User: The target is the protocatechuate 4,5-dioxygenase beta chain from Burkholderiales.

Target sequence: MSASRRPPVELHRLISELVRNPELVARLREAPDQVHEAFGVPEDQRAQLNADPRKALRDLEVHPNLQFKYLGARGLLKLAPATISPFLEKRGPDNGSDC

Starting antibody Fv, numbered sequentially along each chain: VH: QITLKESGPTLVKPTQTLTLTCTVSGFSLRDDFIHWIRQPPGKALEWLGVIVDENIIVYNAAFMSRLTITKDNSKNQVVLTMNNMDPVDTATYYCARSPYDDSPFDYWGQGTLVTVSS VL: DIQMTQSPSSLSASVGDRVTITCKASQDIDDDLAWYQQKPGKAPKLLIYDATSRATGVPDRFSGSGYGTDFTFTISSLQPEDIATYFCQQLLSSPWTFGQGTKLEIK

Predicted complex (target, then binder):
């Protein structure tokens, strides 16, 4: 349907894989559009994500908890990611880091 | 109409565990984030944490060792549990909602005063 | 943590006066600032988001300005129903932090 909003099914599948794939998270942070393309995210959705990922997630009507996971994987959360990224980011109690 | 309401005990003794319930109506807990905030008498509001999903909770690091936030979407309830209460934890406790991780709190409960004293 | 310093802590003004309240952030927060109104015994109410945008249904006598570290909330012509405590909130990064509030009274 050219006039109706296309569901972001490919983006949702990408986000569901992020939880179980730390290498995919690293690739998404390094080269987000290459990962979007590899998952078959439509070009119009990719353009929105490239321009403004937070606005894109809202405009595409991505479920809030999936928005949170995507932003956490990309390191774009304004909330502390203490519970969403424990396997994706290593945190140490050493004296060079904050706990 | 969108509403949030805090309920629970108004008096707790030091070392006890506080349990507060936020009951919501007019929206689905699946669609929005629920925050807990408190205000000690004469002091600024303090953000305690947010629940995004049953398994996704973000706590303020200053409180995270004592806090648990859970929700039951079918009961329209979010529950705050705070262990080892101390007189300095005396405050008005609020729940509030936001639609995104960086959005302001568009609806708040009226708050409930919790006094911690022996 | 980002500290928000709000001034004044209390303010007394007459109906029709222009009222100005300020918030200063301890670091640059772009325009990620909200203003709230809380009337005695009532829930807080969002007035301004993104430093300058009025929330739905908020009268146009309420306005916000600023970017970076210095923010201003203005009531252009004070009304009797505007008796409340007003506070700001930063939304750049968690933990979300608030100004201590400004208690506004009619004299």
């Amino acid at each position: 349907m050219s006039a109706s909003r296309r569901p972001p099914v490919e983006l949702h599948r990408l986000i569901s894989e992020l939880v179980r794939n730390p290498e995919l998270v690293a690739r998404l942070r390094e080269a987000p559009d290459q990962v979007h393309e590899a998952f078959g995210v439509p070009e119009d959705q990719r353009a929105q994500l490239n321009a403004d990922p937070r606005k894109a997630l809202r405009d595409l009507e991505v479920h809030p908890n999936l928005q949170f996971k995507y932003l956490g994987a990309r390191g774009l959360l304004k909330l502390a990611p203490a519970t969403i990224s424990p396997f994706l980011e290593k945190r140490g109690p050493d004296n060079g880091s904050d706990c | 109409q969108i509403t949030l309401k805090e309920s629970g005990p108004t008096l707790v003794k030091p070392t006890q565990t506080l349990t507060l319930t936020c009951t919501v109506s007019g929206f689905s807990l699946r669609d929005d984030f629920i925050h807990w905030i408190r205000q000690p008498p004469g002091k600024a509001l303090e953000w305690l944490g947010v629940i995004v999903d049953e398994n996704i909770i973000v706590y303020n690091a200053a409180f995270m060792s004592r806090l648990t936030i859970t929700k039951d979407n079918s009961k329209n309830q979010v529950v705050l549990t705070m262990n080892n209460m101390d007189p300095v934890d005396t405050a008005t406790y609020y729940c509030a909602r936001s639609p995104y991780d960086d959005s302001p709190f568009d609806y708040w409960g009226q708050g409930t005063l919790v006094t911690v004293s022996s | 943590d980002i500290q928000m310093t709000q001034s004044p802590s209390s303010l007394s003004a007459s109906v029709g006066d222009r009222v100005t309240i300020t918030c200063k952030a301890s670091q640059d927060i772009d325009d990620d600032l909200a203003w709230y109104q809380q009337k005695p015994g009532k829930a807080p109410k969002l007035l301004i988001y993104d430093a300058t945008s009025r929330a739905t249904g908020v009268p146009d006598r309420f306005s916000g300005s600023g970017y970076g570290t210095d923010f201003t909330f203005t009531i252009s012509s004070l009304q009797p129903e505007d008796i409340a405590t007003y506070f700001c909130q930063q939304l750049l990064s968690s933990p979300w932090t608030f100004g201590q509030g400004t208690k506004l009274e009619i004299k």

All structures and binding effects here are computed predictions, not experimental measurements.

What does heavy-chain R30G/D53S/I57Y do?

Model: The starting design cannot be placed reliably on the target, so the original residues have no known partners. Computed binding goes down. The variant's placement is also uncertain, leaving no structural explanation, and the start remains the working design.

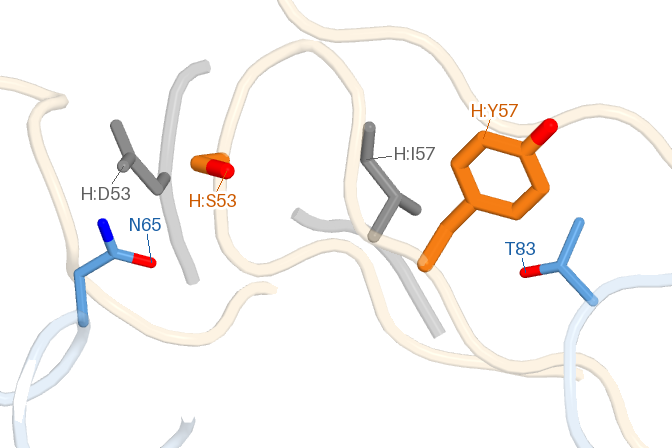
Heavy-chain I57Y/D53S is shown with target Asn65 and Thr83, with old side chains gray, new ones orange and target residues blue. Throughout, dashed lines are the polar contacts of just the one model drawn; a bond that most other predictions lack is treated as absent in the text.

User: What about heavy-chain I57R alone?

Model: Heavy-chain Ile57, in CDR-H2, has no contacts that can be assigned. With arginine, computed binding is about the same and the binding geometry stays unresolved. The substitution is not kept.

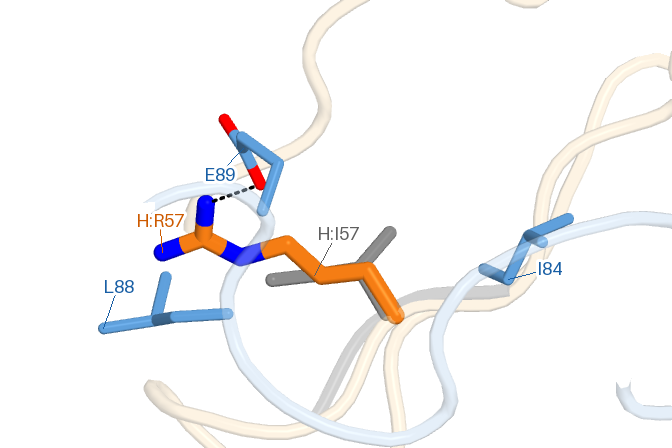
Heavy-chain I57R is overlaid in the variant's pose, with target Ile84, Leu88 and Glu89.

User: And heavy-chain P99N/Y100G?

Model: These CDR-H3 residues also lack dependable contacts. The pair is favored by the calculation and becomes the working design. A credible pose now appears, with heavy-chain Asn99 grazing target Pro64 and Gln67, and heavy-chain Gly100 grazing Pro64. Such light contacts suggest that the benefit comes from a more flexible, less bulky loop, though neither substitution can be credited separately.

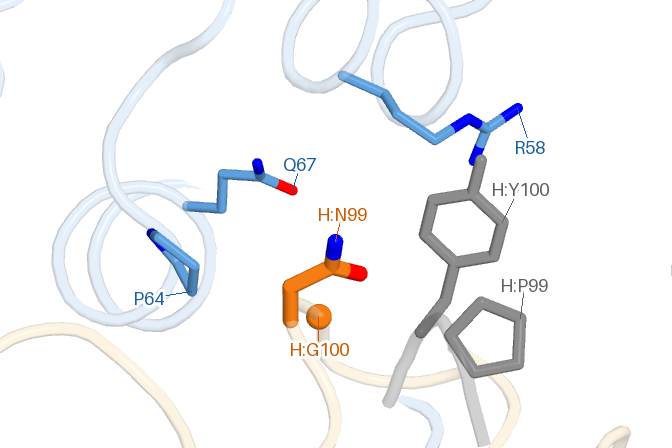
Heavy-chain P99N/Y100G is shown with target Arg58, Pro64 and Gln67.

User: How does light-chain D32E/L92R compare with that?

Model: Light-chain Asp32 in CDR-L1 forms a salt bridge with target Lys78, which light-chain Leu92 in CDR-L3 just brushes. Predicted affinity is essentially unchanged, so the working design stays. Glutamate preserves the bridge and arginine remains a marginal contact, suggesting that either acid can serve at position 32.

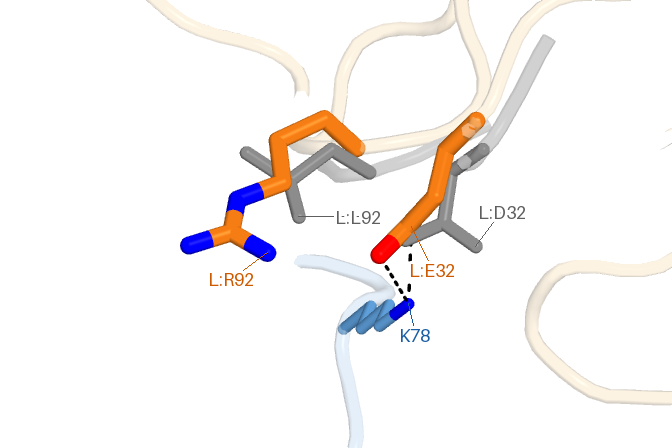
Light-chain D32E/L92R is shown with target Lys78.

User: What happens with heavy-chain D31L plus light-chain L92I/S94M?

Model: Heavy-chain Asp31 in CDR-H1 shares a backbone hydrogen bond with target Asn65. Light-chain Ser94 shares one with target Lys78 and rests against Leu79, while light-chain Leu92 skims Lys78. The variant is expected to be a weaker binder and is dropped.

Heavy-chain Leu31 keeps its backbone bond and meets target His63, and light-chain Ile92 stays peripheral. Light-chain Met94 still touches target Leu79 but loses its hydrogen bond. Heavy-chain Trp47 also leaves Leu79, while heavy-chain Asp101 gains target Leu71. The losses may outweigh the added packing.

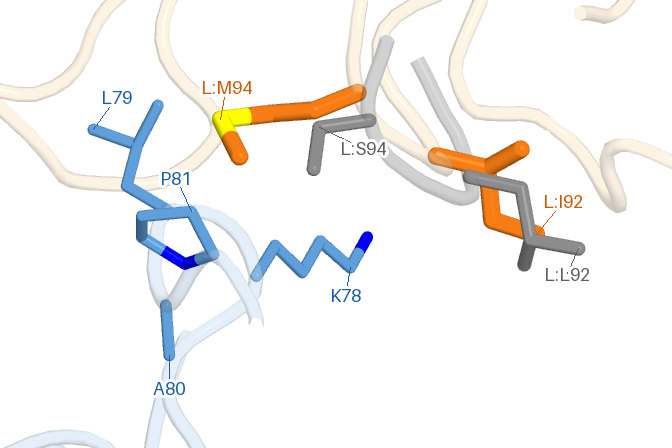
Light-chain L92I/S94M is shown with target Lys78, Leu79, Ala80 and Pro81.

User: What about heavy-chain R30E/N99Y with light-chain S93V?

Model: All three make glancing contacts: heavy-chain Arg30 with target Asn65, heavy-chain Asn99 with target Pro64 and Gln67, and light-chain Ser93 with target Lys78. The calculation disfavors this step, and it is set aside. The pose becomes uncertain, so contacts cannot say whether charge reversal or added bulk is responsible.

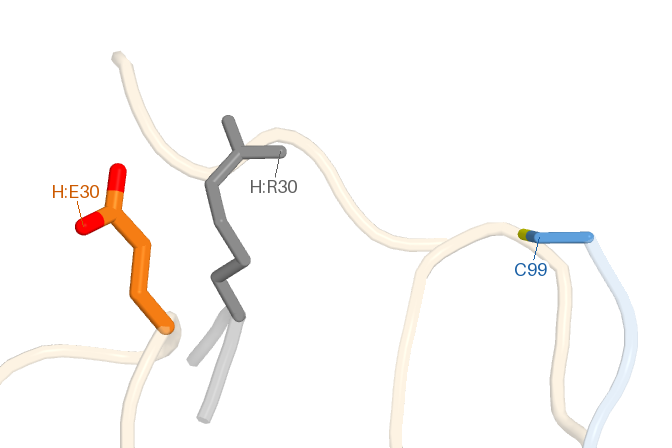
Heavy-chain R30E is shown with target Cys99.

User: What does heavy-chain V58F do?

Model: Heavy-chain Val58 in CDR-H2 lies at the edge of target Leu79 and Ala80. The substitution is expected to reduce affinity, so valine stays. Phenylalanine reaches target Phe68, Leu79 and Pro81, which looks chemically suitable and does not explain the decline. Perhaps the ring is awkward to accommodate.

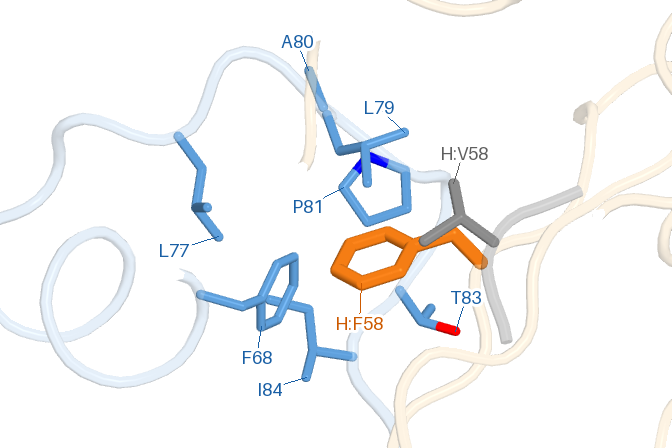
Heavy-chain V58F is shown with target residues including Phe68, Leu79, Ala80 and Pro81.

User: And heavy-chain V52N with light-chain L92Q?

Model: Heavy-chain Val52 in CDR-H2 sits against target Phe68, and light-chain Leu92 lightly contacts target Lys78. Computed binding goes down, and neither substitution is kept. The variant has no trustworthy pose. A polar amide plausibly suits the aromatic ring less than valine does, but this step does not isolate that effect.

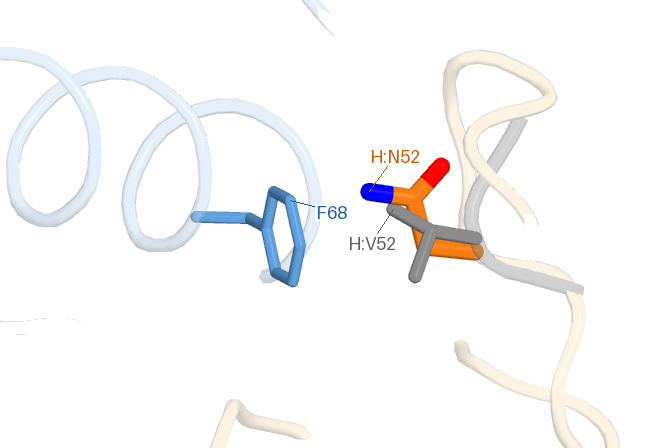
Heavy-chain V52N is laid onto the working design's pose, with target Phe68.

User: How does heavy-chain R30Q/N99P/D101V fare?

Model: Heavy-chain Arg30 and Asn99 touch the target only lightly. Heavy-chain Asp101 in CDR-H3 forms a salt bridge with target Arg54, lies along Leu77, Lys78 and Leu79, and hydrogen-bonds to the backbone of the latter two. The combination is strongly disfavored by the calculation and is discarded.

No reliable pose remains. Valine can supply neither the charge nor the side-chain hydrogen bonds of aspartate, a likely cost, although restoring proline may also constrain the loop.

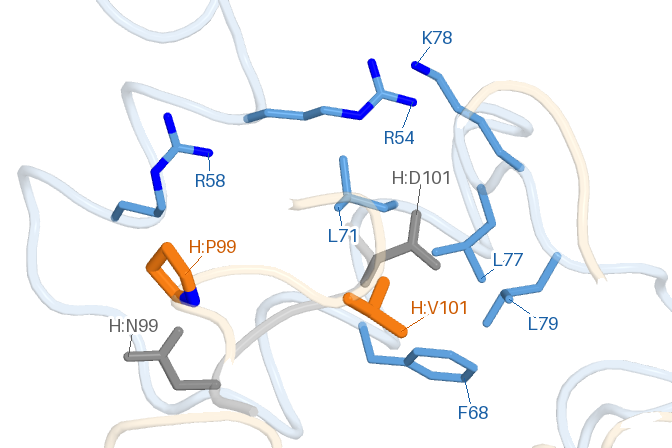
Heavy-chain N99P/D101V is shown with target residues including Arg54, Leu77, Lys78 and Leu79.

User: What about heavy-chain V58M with light-chain D32H?

Model: Heavy-chain Val58 borders target Leu79 and Ala80, while light-chain Asp32 pairs with target Lys78. This step is expected to reduce affinity and is not carried forward. The new contacts cannot be assigned with confidence. Mostly neutral histidine would be a poorer partner for lysine, and methionine, like phenylalanine, may be too large at position 58.

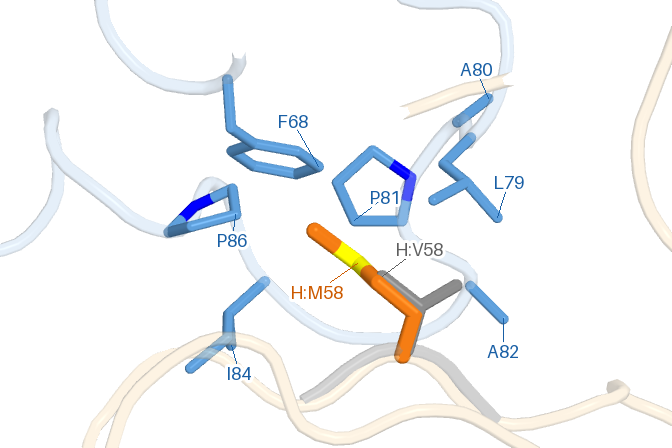
Heavy-chain V58M is laid onto the working design's pose, with target residues including Phe68, Leu79 and Pro81.

User: What follows from heavy-chain D32S with light-chain S94A?

Model: Heavy-chain Asp32 in CDR-H1 grazes target Pro64. Light-chain Ser94 bonds to the backbone of target Lys78 and contacts Leu79. Computed binding holds roughly level, leaving the working design in place.

Heavy-chain Ser32 remains marginal, and light-chain Ala94 keeps the packing but loses the bond. New contacts, from heavy-chain Val58 to target Phe68 and heavy-chain Asp101 to target Leu71, may compensate.

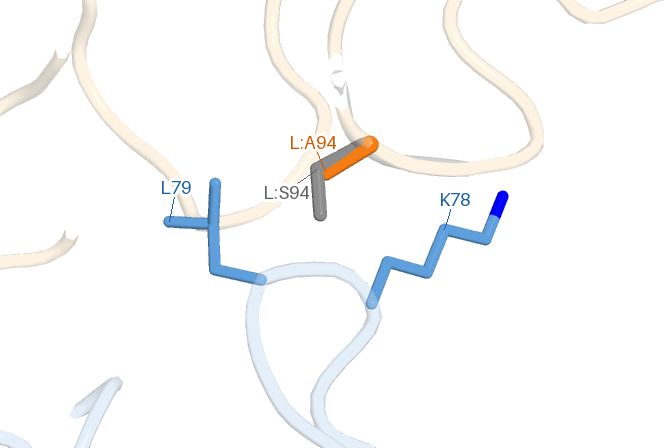
Light-chain S94A is overlaid in the variant's pose, with target Lys78 and Leu79.

User: And heavy-chain D32Y with light-chain L92D/S94G?

Model: Heavy-chain Asp32 and light-chain Leu92 skim target Pro64 and Lys78 respectively, and light-chain Ser94 engages target Lys78 and Leu79. Computed binding goes up, and all three substitutions enter the working design.

Heavy-chain Tyr32 and light-chain Asp92 remain peripheral, while light-chain Gly94 keeps the backbone bond but gives up target Leu79. The pose shifts: heavy-chain Asp31 hydrogen-bonds to target His63, and heavy-chain Val52 and Asp53 meet target Pro64 and Asn65 respectively. Heavy-chain Val50 and Asp101 lose their packing against target Leu79. Glycine may permit this reseating, and an acid near lysine may help, but their contributions cannot be separated.

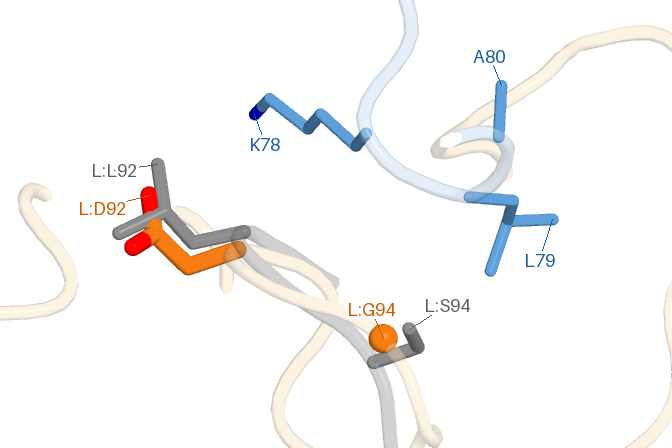
Light-chain L92D/S94G is shown with target Lys78, Leu79 and Ala80.

User: What does heavy-chain D53N/I56L do?

Model: Both CDR-H2 residues lie against target Asn65, and heavy-chain Ile56 also contacts target Phe68. The calculation disfavors the pair, so it is dropped.

Heavy-chain Asn53 adds a hydrogen bond to target Asn65, while heavy-chain Leu56 retains only Phe68. Target His63 trades its bond with heavy-chain Asp31 for a backbone bond with heavy-chain Arg30, and heavy-chain Met64 leaves target Cys99. Removing the charge or changing the branching could matter, but these mixed contacts give no clear cause.

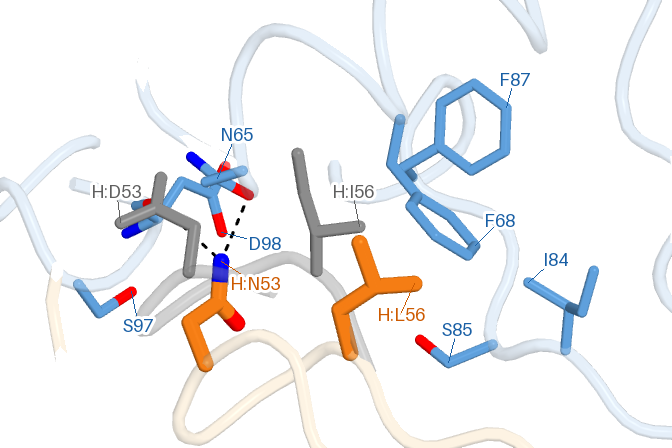
Heavy-chain D53N/I56L is shown with target residues including Asn65 and Phe68.

User: How about heavy-chain D31L/V50W?

Model: Heavy-chain Asp31 hydrogen-bonds to target His63, and heavy-chain Val50 in CDR-H2 just reaches target Leu79. The variant is expected to be a much weaker binder and is not kept.

Heavy-chain Leu31 touches target His63 without the bond, and heavy-chain Trp50 presses against target Phe68 and Leu79. The antibody shifts, gaining contacts that include a salt bridge from light-chain Asp50 to target Arg58. However, heavy-chain Val52, Asp53 and Met64 lose target Phe68, Asn65 and Cys99 respectively. The bulky indole may displace its neighbors, though the leucine could share the blame.

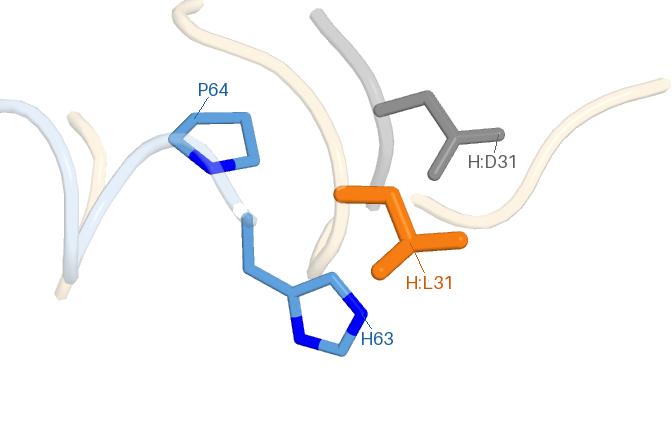
Heavy-chain D31L is shown with target His63 and Pro64.

User: What happens with heavy-chain I56S?

Model: Heavy-chain Ile56 rests against target Asn65 and Phe68. Serine is expected to enhance affinity and joins the working design. It retains the Phe68 contact and hydrogen-bonds to target Lys69.

As the pose shifts, heavy-chain Asp53 exchanges target Asn65 for a salt bridge with Lys69. Heavy-chain Arg30 gains a backbone hydrogen bond to target Asn65, and heavy-chain Asp101 settles against target Arg54. Heavy-chain Val52 and Asn99 lose target Pro64 and Arg58 respectively. A small hydroxyl side chain probably lets the loop engage the lysine in a way isoleucine cannot.

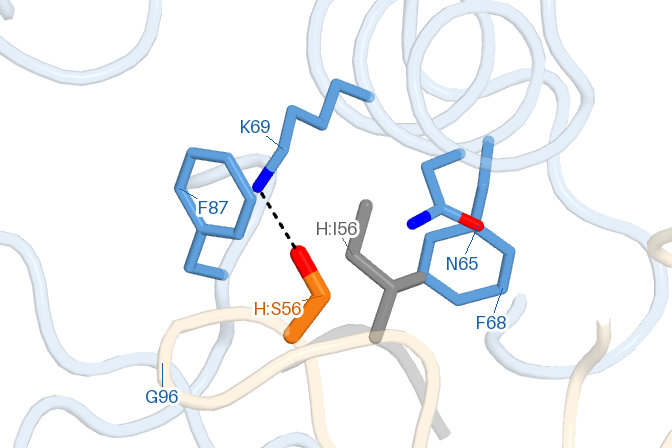
Heavy-chain I56S is shown with target residues including Asn65, Phe68 and Lys69.

User: And heavy-chain V52W?

Model: Heavy-chain Val52 nestles against target Asn65 and Phe68. Computed binding goes down sharply, so valine stays. Tryptophan touches the same residues, but the pose moves, breaking the hydrogen bonds from heavy-chain Arg30 to target Asn65 and heavy-chain Ser56 to target Lys69. Heavy-chain Asp101 trades packing against target Arg54 for Leu79. The ring seems too large to preserve the surrounding polar contacts.

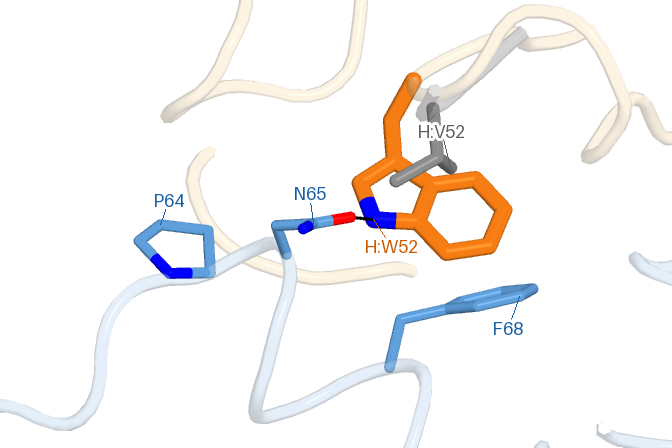
Heavy-chain V52W is shown with target Pro64, Asn65 and Phe68.

User: Which design comes out best overall, and what does this target want from a binder?

Model: The best carries heavy-chain D32Y/I56S/P99N/Y100G and light-chain L92D/S94G. It is expected to be a far stronger binder than the start, although its interface is predicted with only moderate confidence.

Its sequence is: VH: QITLKESGPTLVKPTQTLTLTCTVSGFSLRDYFIHWIRQPPGKALEWLGVIVDENSIVYNAAFMSRLTITKDNSKNQVVLTMNNMDPVDTATYYCARSNGDDSPFDYWGQGTLVTVSS VL: DIQMTQSPSSLSASVGDRVTITCKASQDIDDDLAWYQQKPGKAPKLLIYDATSRATGVPDRFSGSGYGTDFTFTISSLQPEDIATYFCQQLDSGPWTFGQGTKLEIK

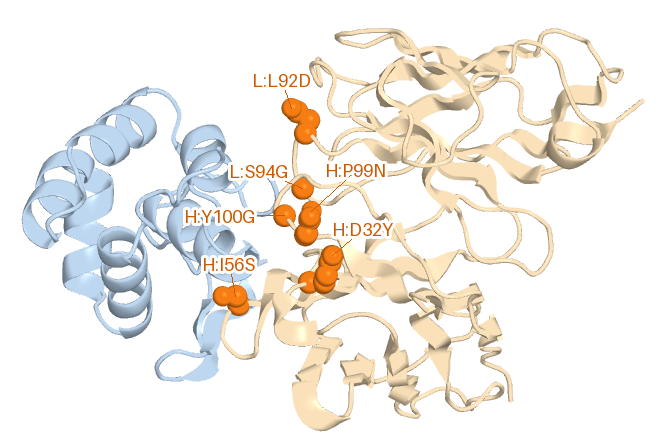
The whole complex shows the target in pale blue and the binder in pale orange, with side chains that differ from the start as orange spheres.

The predictions favor acids facing the target's basic residues: heavy-chain Asp101 and Asp102 at target Arg54, heavy-chain Asp102 and light-chain Asp32 at target Lys78, and heavy-chain Asp53 at target Lys69. A small, polar heavy-chain Ser56 also engages Lys69, and is the only gain traced to a single substitution. Heavy-chain Arg30 and Asp31 add hydrogen bonds to target Asn65 and His63.

The target's nonpolar patch is covered by heavy-chain Phe33, Val52 and Val58 at Phe68, and by heavy-chain Trp47 and Val50 with light-chain Trp96 at Leu79. The favored combinations also put asparagine and glycine at heavy-chain 99 and 100 and glycine at light-chain 94, probably helping the loops settle.

The predictions argue against large aromatics at heavy-chain 52 and 58. Less directly, because other substitutions accompany them, they argue against tryptophan at heavy-chain 50, proline at heavy-chain 99, and removing the salt-bridging acids. They favor compact nonpolar side chains in CDR-H2 that leave the surrounding charged and hydrogen-bonding partners within reach.